Side-chain swaps in a minibinder against a DUF2087 domain-containing protein

A phenylalanine, set beside a proline in a loop near the C terminus, marks the site studied on this DUF2087 domain-containing protein. The site mixes hydrophobic and charged residues across helices, strands and loops.

Target sequence: MEGSPRMINIIKFVNARRQVIFIPSKNRVKLPVLQYLAAKTEPERDYTEREVTALLSGWLSGPDPDVARRLLIDEGLLARTIDGARYWRRPFDENWSIH

Starting binder sequence: SELRRIGELHDSALILKIIYEDILRRNPNLSGEIRRRIRRRIEILHKIMQSLIDLYYEVEARQ

Backbone model:
């Protein structure tokens, strides 16, 4: 199965208030859920660690925002400086099962 | 099912919104007019996604 998010129904991991209630462990579903979270950041703005964590806290109901932030870095959806002073949105790879 | 189709629409709108956001990120020197048109599309897609979440839970509540 290639390229289409139609196989991944992430809305069931999002509550009526648009918050992510669970981050799945399986990569096929985890990546789109993390992509949803990353899309809450502004594409042209840099954030401090505190700012991005506070933003994520507002879009999570249950999951730890510190863990989510680390996952977003690990998956390449956010980038940061080595010293952790600034975070920013990375361009999404168009080869992610999307078009 | 209705829920699956609604979810697929939401995810498709998300992907398209991300594509437009990526254009802004990768092209900081776009003219102001082009940037405003892209931001308008982003805002429309954002609203579509929110409406699809609302629809999802409306349909779910009736099942």
């Amino acid at each position: 199965m290639e390229g289409s998010p139609r196989m991944i129904n992430i809305i069931k991991f999002v509550n009526a208030r648009r918050q992510v209630i669970f981050i799945p462990s399986k990569n096929r579903v985890k990546l789109p859920v993390l992509q949803y979270l990353a899309a809450k950041t502004e594409p042209e703005r840099d954030y401090t660690e505190r700012e991005v964590t506070a933003l994520l806290s507002g879009w999570l109901s249950g999951p730890d925002p510190d863990v989510a932030r680390r996952l977003l870095i690990d998956e390449g959806l956010l980038a940061r400086t080595i010293d952790g002073a600034r975070y920013w949105r990375r361009p999404f790879d168009e080869n992610w099962s999307i078009h | 099912s209705e829920l699956r189709r609604i979810g697929e629409l939401h995810d498709s709108a998300l992907i398209l919104k991300i594509i437009y956001e990526d254009i802004l990120r990768r092209n900081p020197n776009l003219s102001g007019e082009i940037r405003r048109r892209i931001r308008r599309r982003i805002e429309i897609l954002h609203k579509i996604m929110q409406s699809l979440i609302d629809l999802y839970y409306e349909v779910e509540a009736r099942q």

The 63-residue binder approached the target with two helices. Each design was made from the best one so far, called the template, and compared with it. All structures and outcomes were computed rather than measured, by predicting each complex and assessing its interface.

1. The first design changed arginine 25 to glutamine, arginine 39 to serine and tyrosine 56 to leucine. On helix 1, Arg25 had touched target Pro43 and Pro91 and hydrogen-bonded to the Arg89 backbone; on helix 2, Arg39 had paired with target Glu44, and Tyr56 had rested on target Ile11. Engineered into the template, the swaps greatly loosened predicted binding. No reliable pose emerged, and the loss could not be assigned to any one swap.

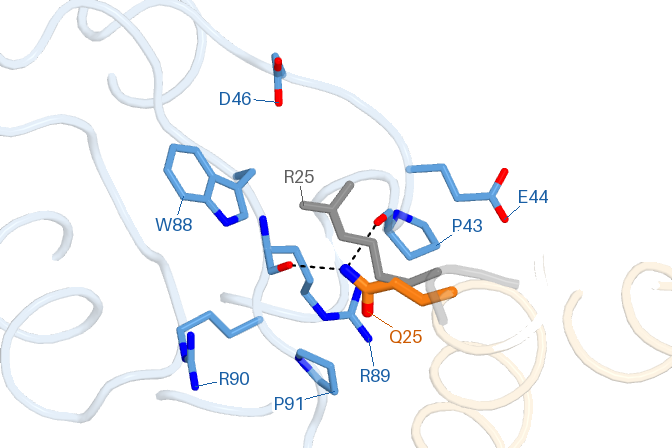
Arginine 25 to glutamine near target Pro43, Arg89 and Pro91, with the old side chain gray, the new one orange and target residues blue. The close-ups each come from a single predicted structure, whose polar contacts are dashed; the text counts only contacts that most of the models share.

2. Isoleucine 15 was changed to tyrosine, methionine 49 to asparagine and tyrosine 56 to glutamine. Ile15 had lacked a steady contact, while Met49 and Tyr56 had lain against target Tyr36 and Ile11. Benchmarked against the template, the variant ranked lower for predicted binding. The binder adopted another pose, with Tyr15 on target Ile82, Asn49 hydrogen-bonded to target Asp74, and Gln56 grazing target Val67 and Arg70. Making helix 2 less hydrophobic may have undermined the original arrangement.

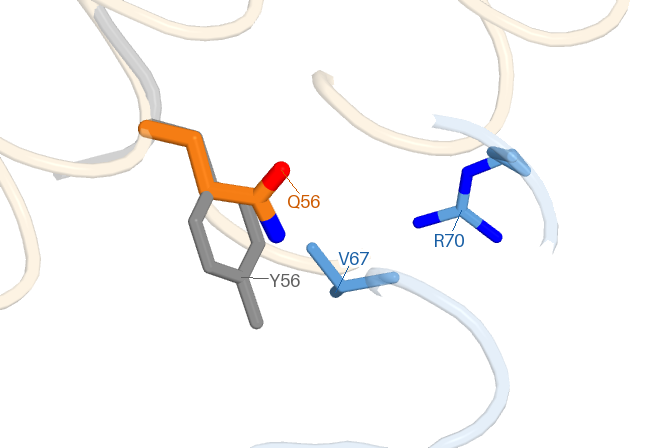
Tyrosine 56 to glutamine near target Val67 and Arg70, with the old binder laid onto the new pose.

3. The next swaps were leucine 24 to threonine and glutamine 50 to methionine. Leu24 had brushed target Glu44, and Gln50 had met target Arg18 through packing and a backbone hydrogen bond. Predicted affinity went down. The binder could not be placed with confidence, so the contacts offered no explanation.

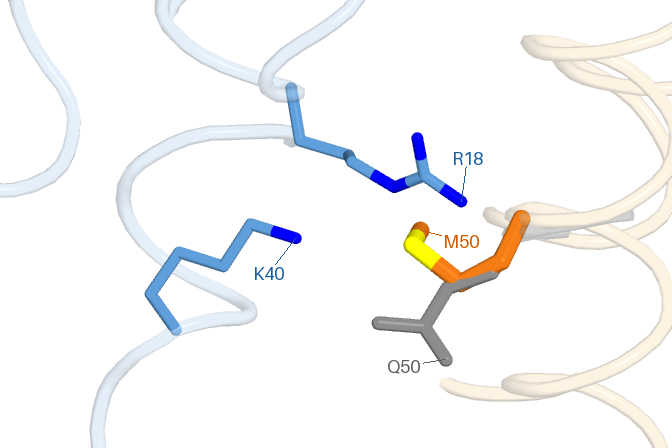
Glutamine 50 to methionine near target Arg18 and Lys40.

4. Serine 12 was swapped to tyrosine and tyrosine 56 to methionine. Ser12 had no consistent partner, whereas Tyr56 had contacted target Ile11. Together, the swaps sharply weakened modelled binding. No dependable pose resulted; added bulk on helix 1, loss of the ring on helix 2, or both may have been responsible.

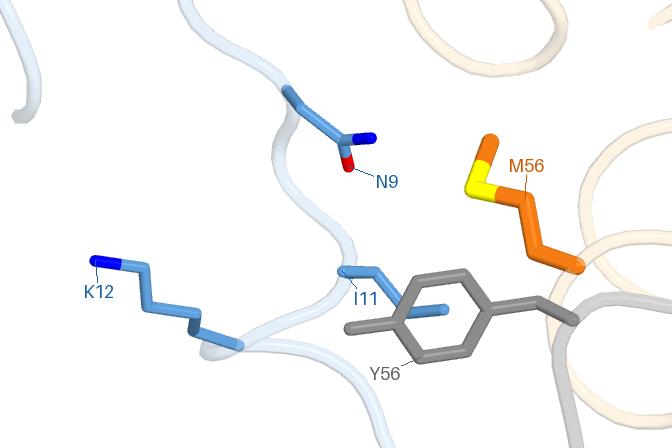
Tyrosine 56 to methionine near target Asn9, Ile11 and Lys12.

5. Glutamate 21 was changed to aspartate on helix 1, where it had touched target Pro43 and formed a salt bridge with Arg89. The variant ranked far higher for predicted binding and became the template. Asp21 kept both contacts and also packed against target Arg89, while binder Leu24 reached target Pro43. The shorter acid probably let the helix sit closer, although the positive charge of binder Lys17 now lay near target Arg89.

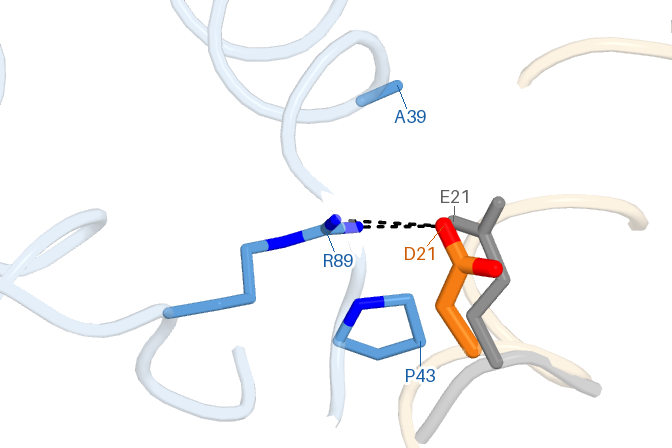
Glutamate 21 to aspartate near target Ala39, Pro43 and Arg89.

6. Glycine 7 was swapped to threonine and isoleucine 18 to leucine. Gly7 had skimmed target Asn9 and Ile11, and Ile18 had leaned on target Gln35. Expected affinity fell. Thr7 packed against both its neighbours and hydrogen-bonded to target Asn9, and Leu18 met target Ala39 and Phe92. However, binder Asp11 and Arg25 lost their hydrogen bonds to the target backbone, which perhaps outweighed the gains.

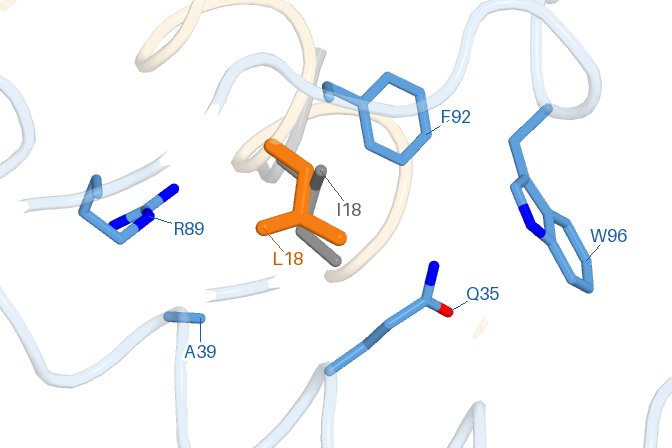
Isoleucine 18 to leucine near target Gln35, Ala39 and Phe92.

7. Leucine 24, which had rested on target Pro43 and Glu44, was changed to valine. Built into the template, the swap loosened predicted binding. Val24 retained only Glu44, and binder Arg25 and Arg26 lost packing on target Trp88 and Pro91, although binder Arg39 gained a salt bridge to target Glu42. A shorter, beta-branched residue probably gave less reach and suited the helix less well.

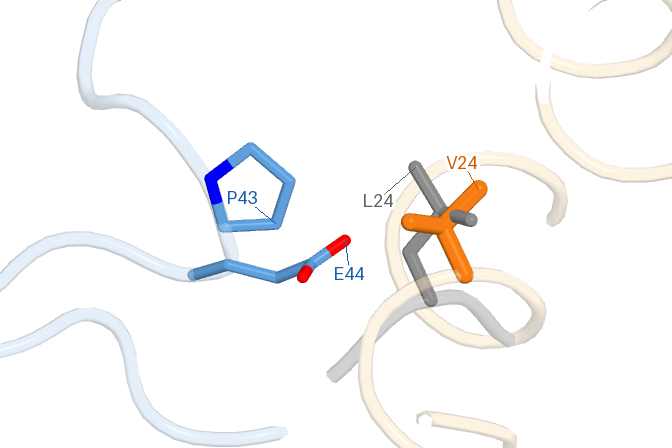
Leucine 24 to valine near target Pro43 and Glu44.

8. Aspartate 22 was swapped to alanine. It had contacted target Pro91 and hydrogen-bonded to the backbone of Phe92. Against the template, the variant ranked far lower for predicted binding. No trustworthy pose was found, suggesting that this particular template relied on Asp22 to hold the target loop.

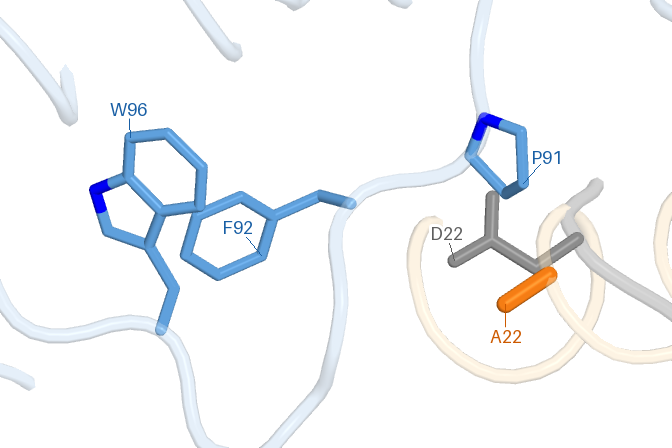
Aspartate 22 to alanine near target Pro91, Phe92 and Trp96.

9. This design changed arginine 4 to glutamine, leucine 14 to valine and lysine 17 to glutamine. Arg4 had grazed target Asn9, Leu14 had lain on target Tyr36, and Lys17 had hydrogen-bonded to the backbone of target Ala39. Predicted affinity stayed about level, and the template was kept. Val14 and Gln17 preserved those contacts, the like-charge pairing with target Arg89 disappeared, and Gln4 hydrogen-bonded to target Met7 and Asn9. Lost packing on target Pro43 and Pro91 may have offset these gains.

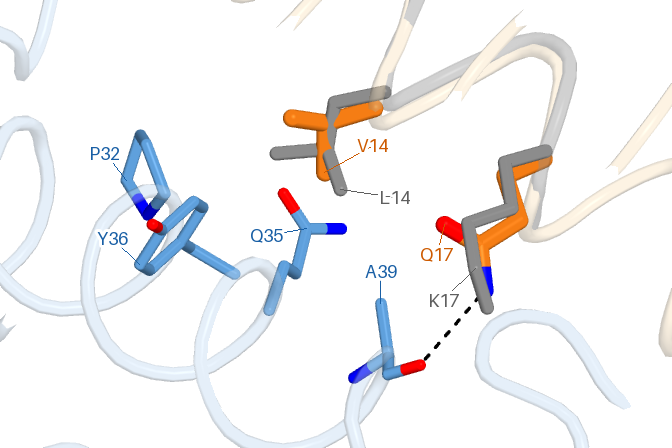
Leucine 14 to valine and lysine 17 to glutamine near target Tyr36 and Ala39.

10. Glutamine 50, lying against target Arg18, was changed to asparagine. Introduced into the template, the swap tightened predicted binding and was carried forward. Asn50 touched the same arginine. The shorter amide may have fitted more comfortably, but the contacts did not explain the gain.

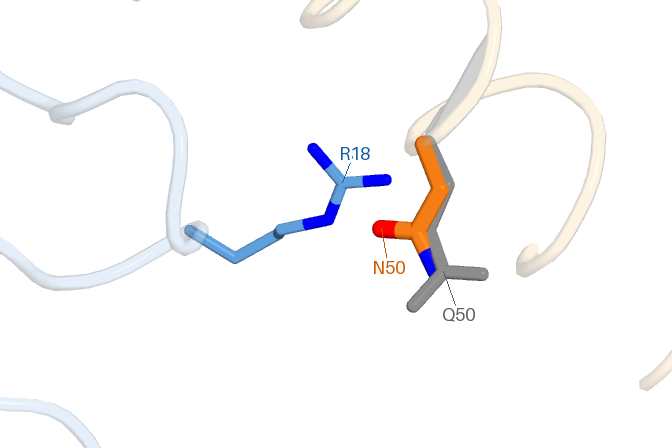
Glutamine 50 to asparagine beside target Arg18.

11. Aspartate 11 was swapped to serine, isoleucine 18 to leucine and aspartate 22 to alanine. Asp11 had hydrogen-bonded to the backbone of target Ile10, Ile18 had touched target Trp96, and Asp22 had held target Pro91 and Phe92. The variant ranked higher for modelled binding and became the template. Ser11 bonded to the backbone of target Ile8, Leu18 packed against target Gln35, Ala39 and Phe92, and Ala22 against target Pro91 and Phe92. Binder Ile15 also reached Phe92, suggesting a continuous hydrophobic surface around that ring. Leu18 and Ala22 had each appeared in a poorer design, so their value apparently depended on the surrounding sequence.

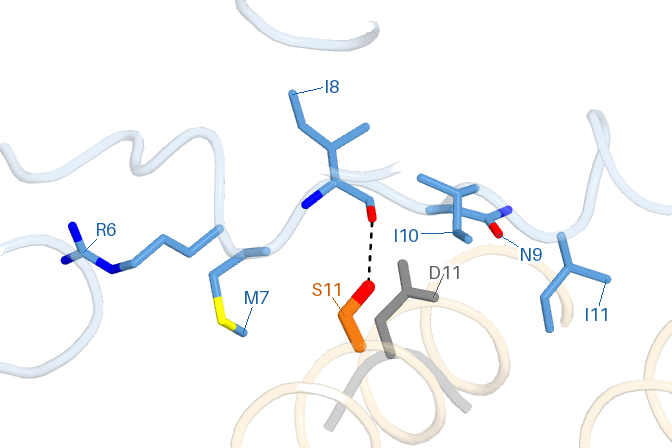
Aspartate 11 to serine near target Met7, Ile8 and Ile10.

12. Alanine 22, nestled against target Pro91 and Phe92, was changed to lysine. Computed affinity dropped. Lys22 formed a salt bridge with target Glu94 and hydrogen-bonded to the Phe92 backbone, but binder Arg26 lost its own bond to that backbone and Arg25 left target Pro91. The long side chain seemingly gained contacts at its neighbours' expense.

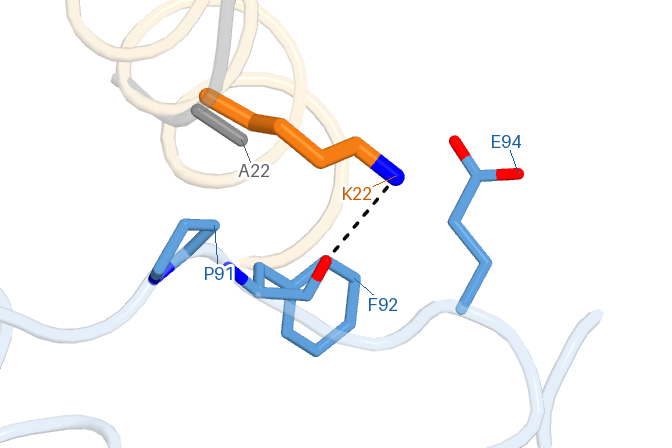
Alanine 22 to lysine near target Pro91, Phe92 and Glu94.

13. On helix 2, histidine 46 was swapped to aspartate and lysine 47 to serine. Neither had steadily touched the target. Engineered into the template, the pair tightened predicted binding and was retained. The new residues also lacked steady contacts, and binder Met49 left target Tyr36, while binder Lys17 no longer lay close to target Arg89. Reduced positive charge on an arginine-rich helix may have helped, but no direct contact accounted for the result.

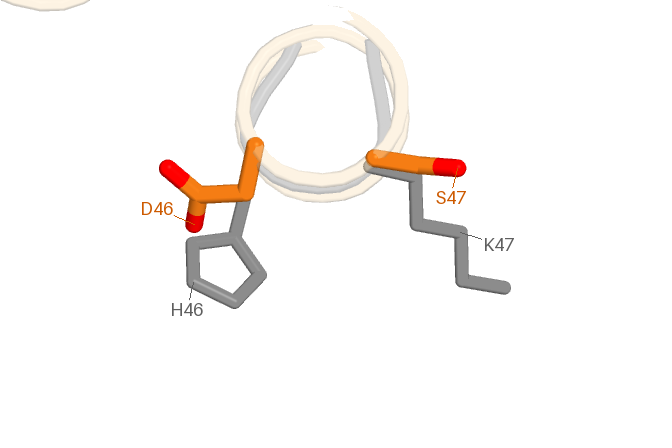
Histidine 46 to aspartate and lysine 47 to serine, with no target residue near enough to draw.

14. Tyrosine 57 was changed to glutamine. It had covered target Val14, Asn15 and Ala16 and hydrogen-bonded to the backbones of Ile11 and Val14. The variant ranked about equally for predicted binding and was not adopted. Gln57 kept only Ala16, but binder Tyr56 gained packing and a hydrogen bond with target Asn9, possibly in compensation.

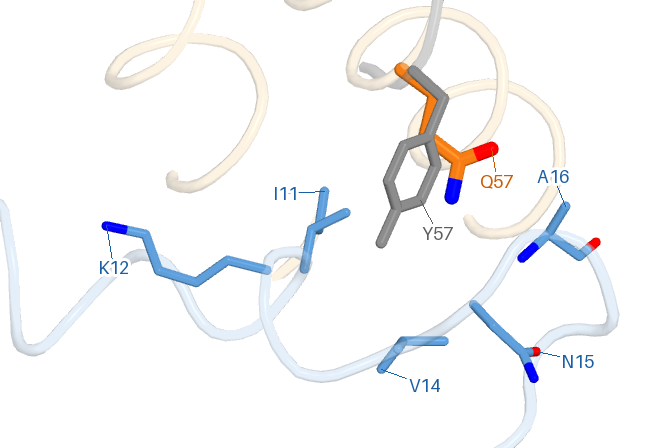
Tyrosine 57 to glutamine near target Ile11, Val14, Asn15 and Ala16.

15. Asparagine 50, in contact with target Arg18, was swapped to aspartate. Expected affinity was essentially flat, and the template stood. Asp50 kept the packing and added a salt bridge to that arginine. The cost of shedding water from the charges may have cancelled their attraction.

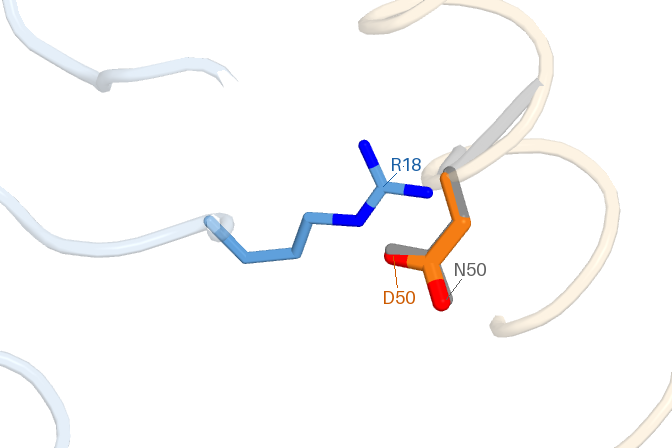
Asparagine 50 to aspartate beside target Arg18.

16. Lysine 17 was changed to methionine. It had packed against target Ala39 and hydrogen-bonded to its backbone. Placed in the template, the swap greatly loosened predicted binding. Met17 scarcely reached Ala39, and despite some gains elsewhere, binder Ser11, Ile15 and Asp21 lost packing on target Met7, Phe92 and Arg89, respectively. Unlike lysine or glutamine, methionine has no side-chain hydrogen-bond donor, which probably left helix 1 less well anchored.

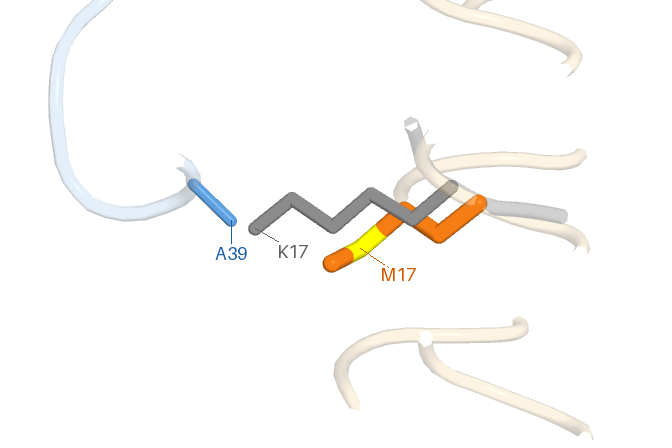
Lysine 17 to methionine beside target Ala39.

17. Leucine 3 was swapped to alanine and leucine 18 to isoleucine. Leu3 had only brushed target Asn9, whereas Leu18 had sat among target Gln35, Ala39 and Phe92. Benchmarked against the template, the variant ranked far lower for predicted binding. Ala3 made no steady contact, Ile18 lost Ala39, binder Ile15 and Ile19 left target Phe92, and Ala22 left target Pro91. Branching close to the backbone at position 18 may have disturbed this cluster, although an effect of Ala3 could not be excluded.

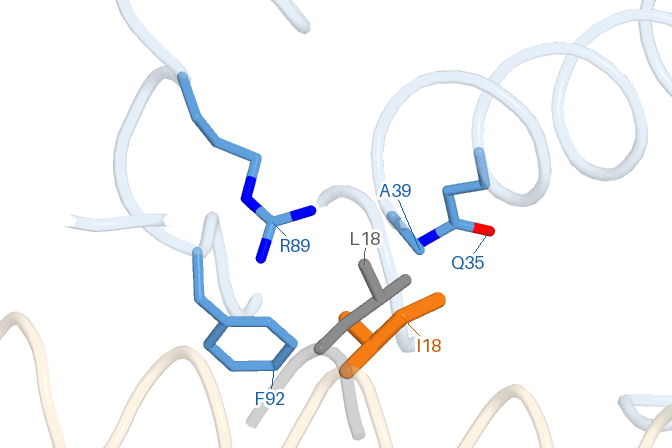
Leucine 18 to isoleucine near target Gln35, Ala39 and Phe92.

Design 13 was the best overall, ranking far above the start for predicted binding, with a confidently modelled interface. It carried Ser11, Leu18, Asp21, Ala22, Asp46, Ser47 and Asn50 in place of the original residues.

Final binder sequence: SELRRIGELHSSALILKLIYDAILRRNPNLSGEIRRRIRRRIEILDSIMNSLIDLYYEVEARQ

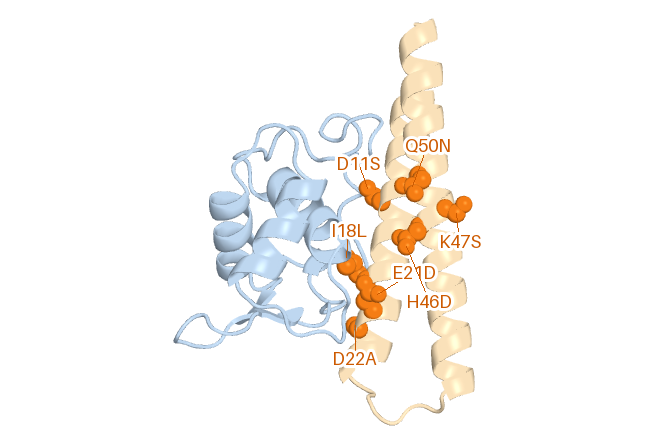
The final complex, with the target pale blue, the binder pale orange and side chains that differ from the start as orange spheres.

On helix 1, the predictions favored a hydrophobic surface of Ile15, Leu18, Ile19 and Ala22 around target Phe92, with Leu18 and Ala22 introduced together with Ser11. They also favored a short acid at binder position 21 facing target Arg89, a hydrogen-bond donor at 17 for the backbone of target Ala39, and leucine over valine at 24. Binder His10 and Leu14 covered target Tyr36.

On helix 2, the predictions favored a short polar residue at 50 beside target Arg18, which also paired with binder Asp54, and less positive charge at 46 and 47 taken together. The best design kept Arg35 and Arg39 opposite target Glu44, and Ile53 and Tyr56 on target Ile11. Position 57 tolerated glutamine, whereas every design replacing Tyr56 fared worse, though always alongside other swaps. The predictions disfavored methionine at 17, lysine at 22, and removal of Asp22 without accompanying changes. An added salt bridge or hydrogen bond was not enough to raise predicted affinity, particularly when neighbouring contacts were lost.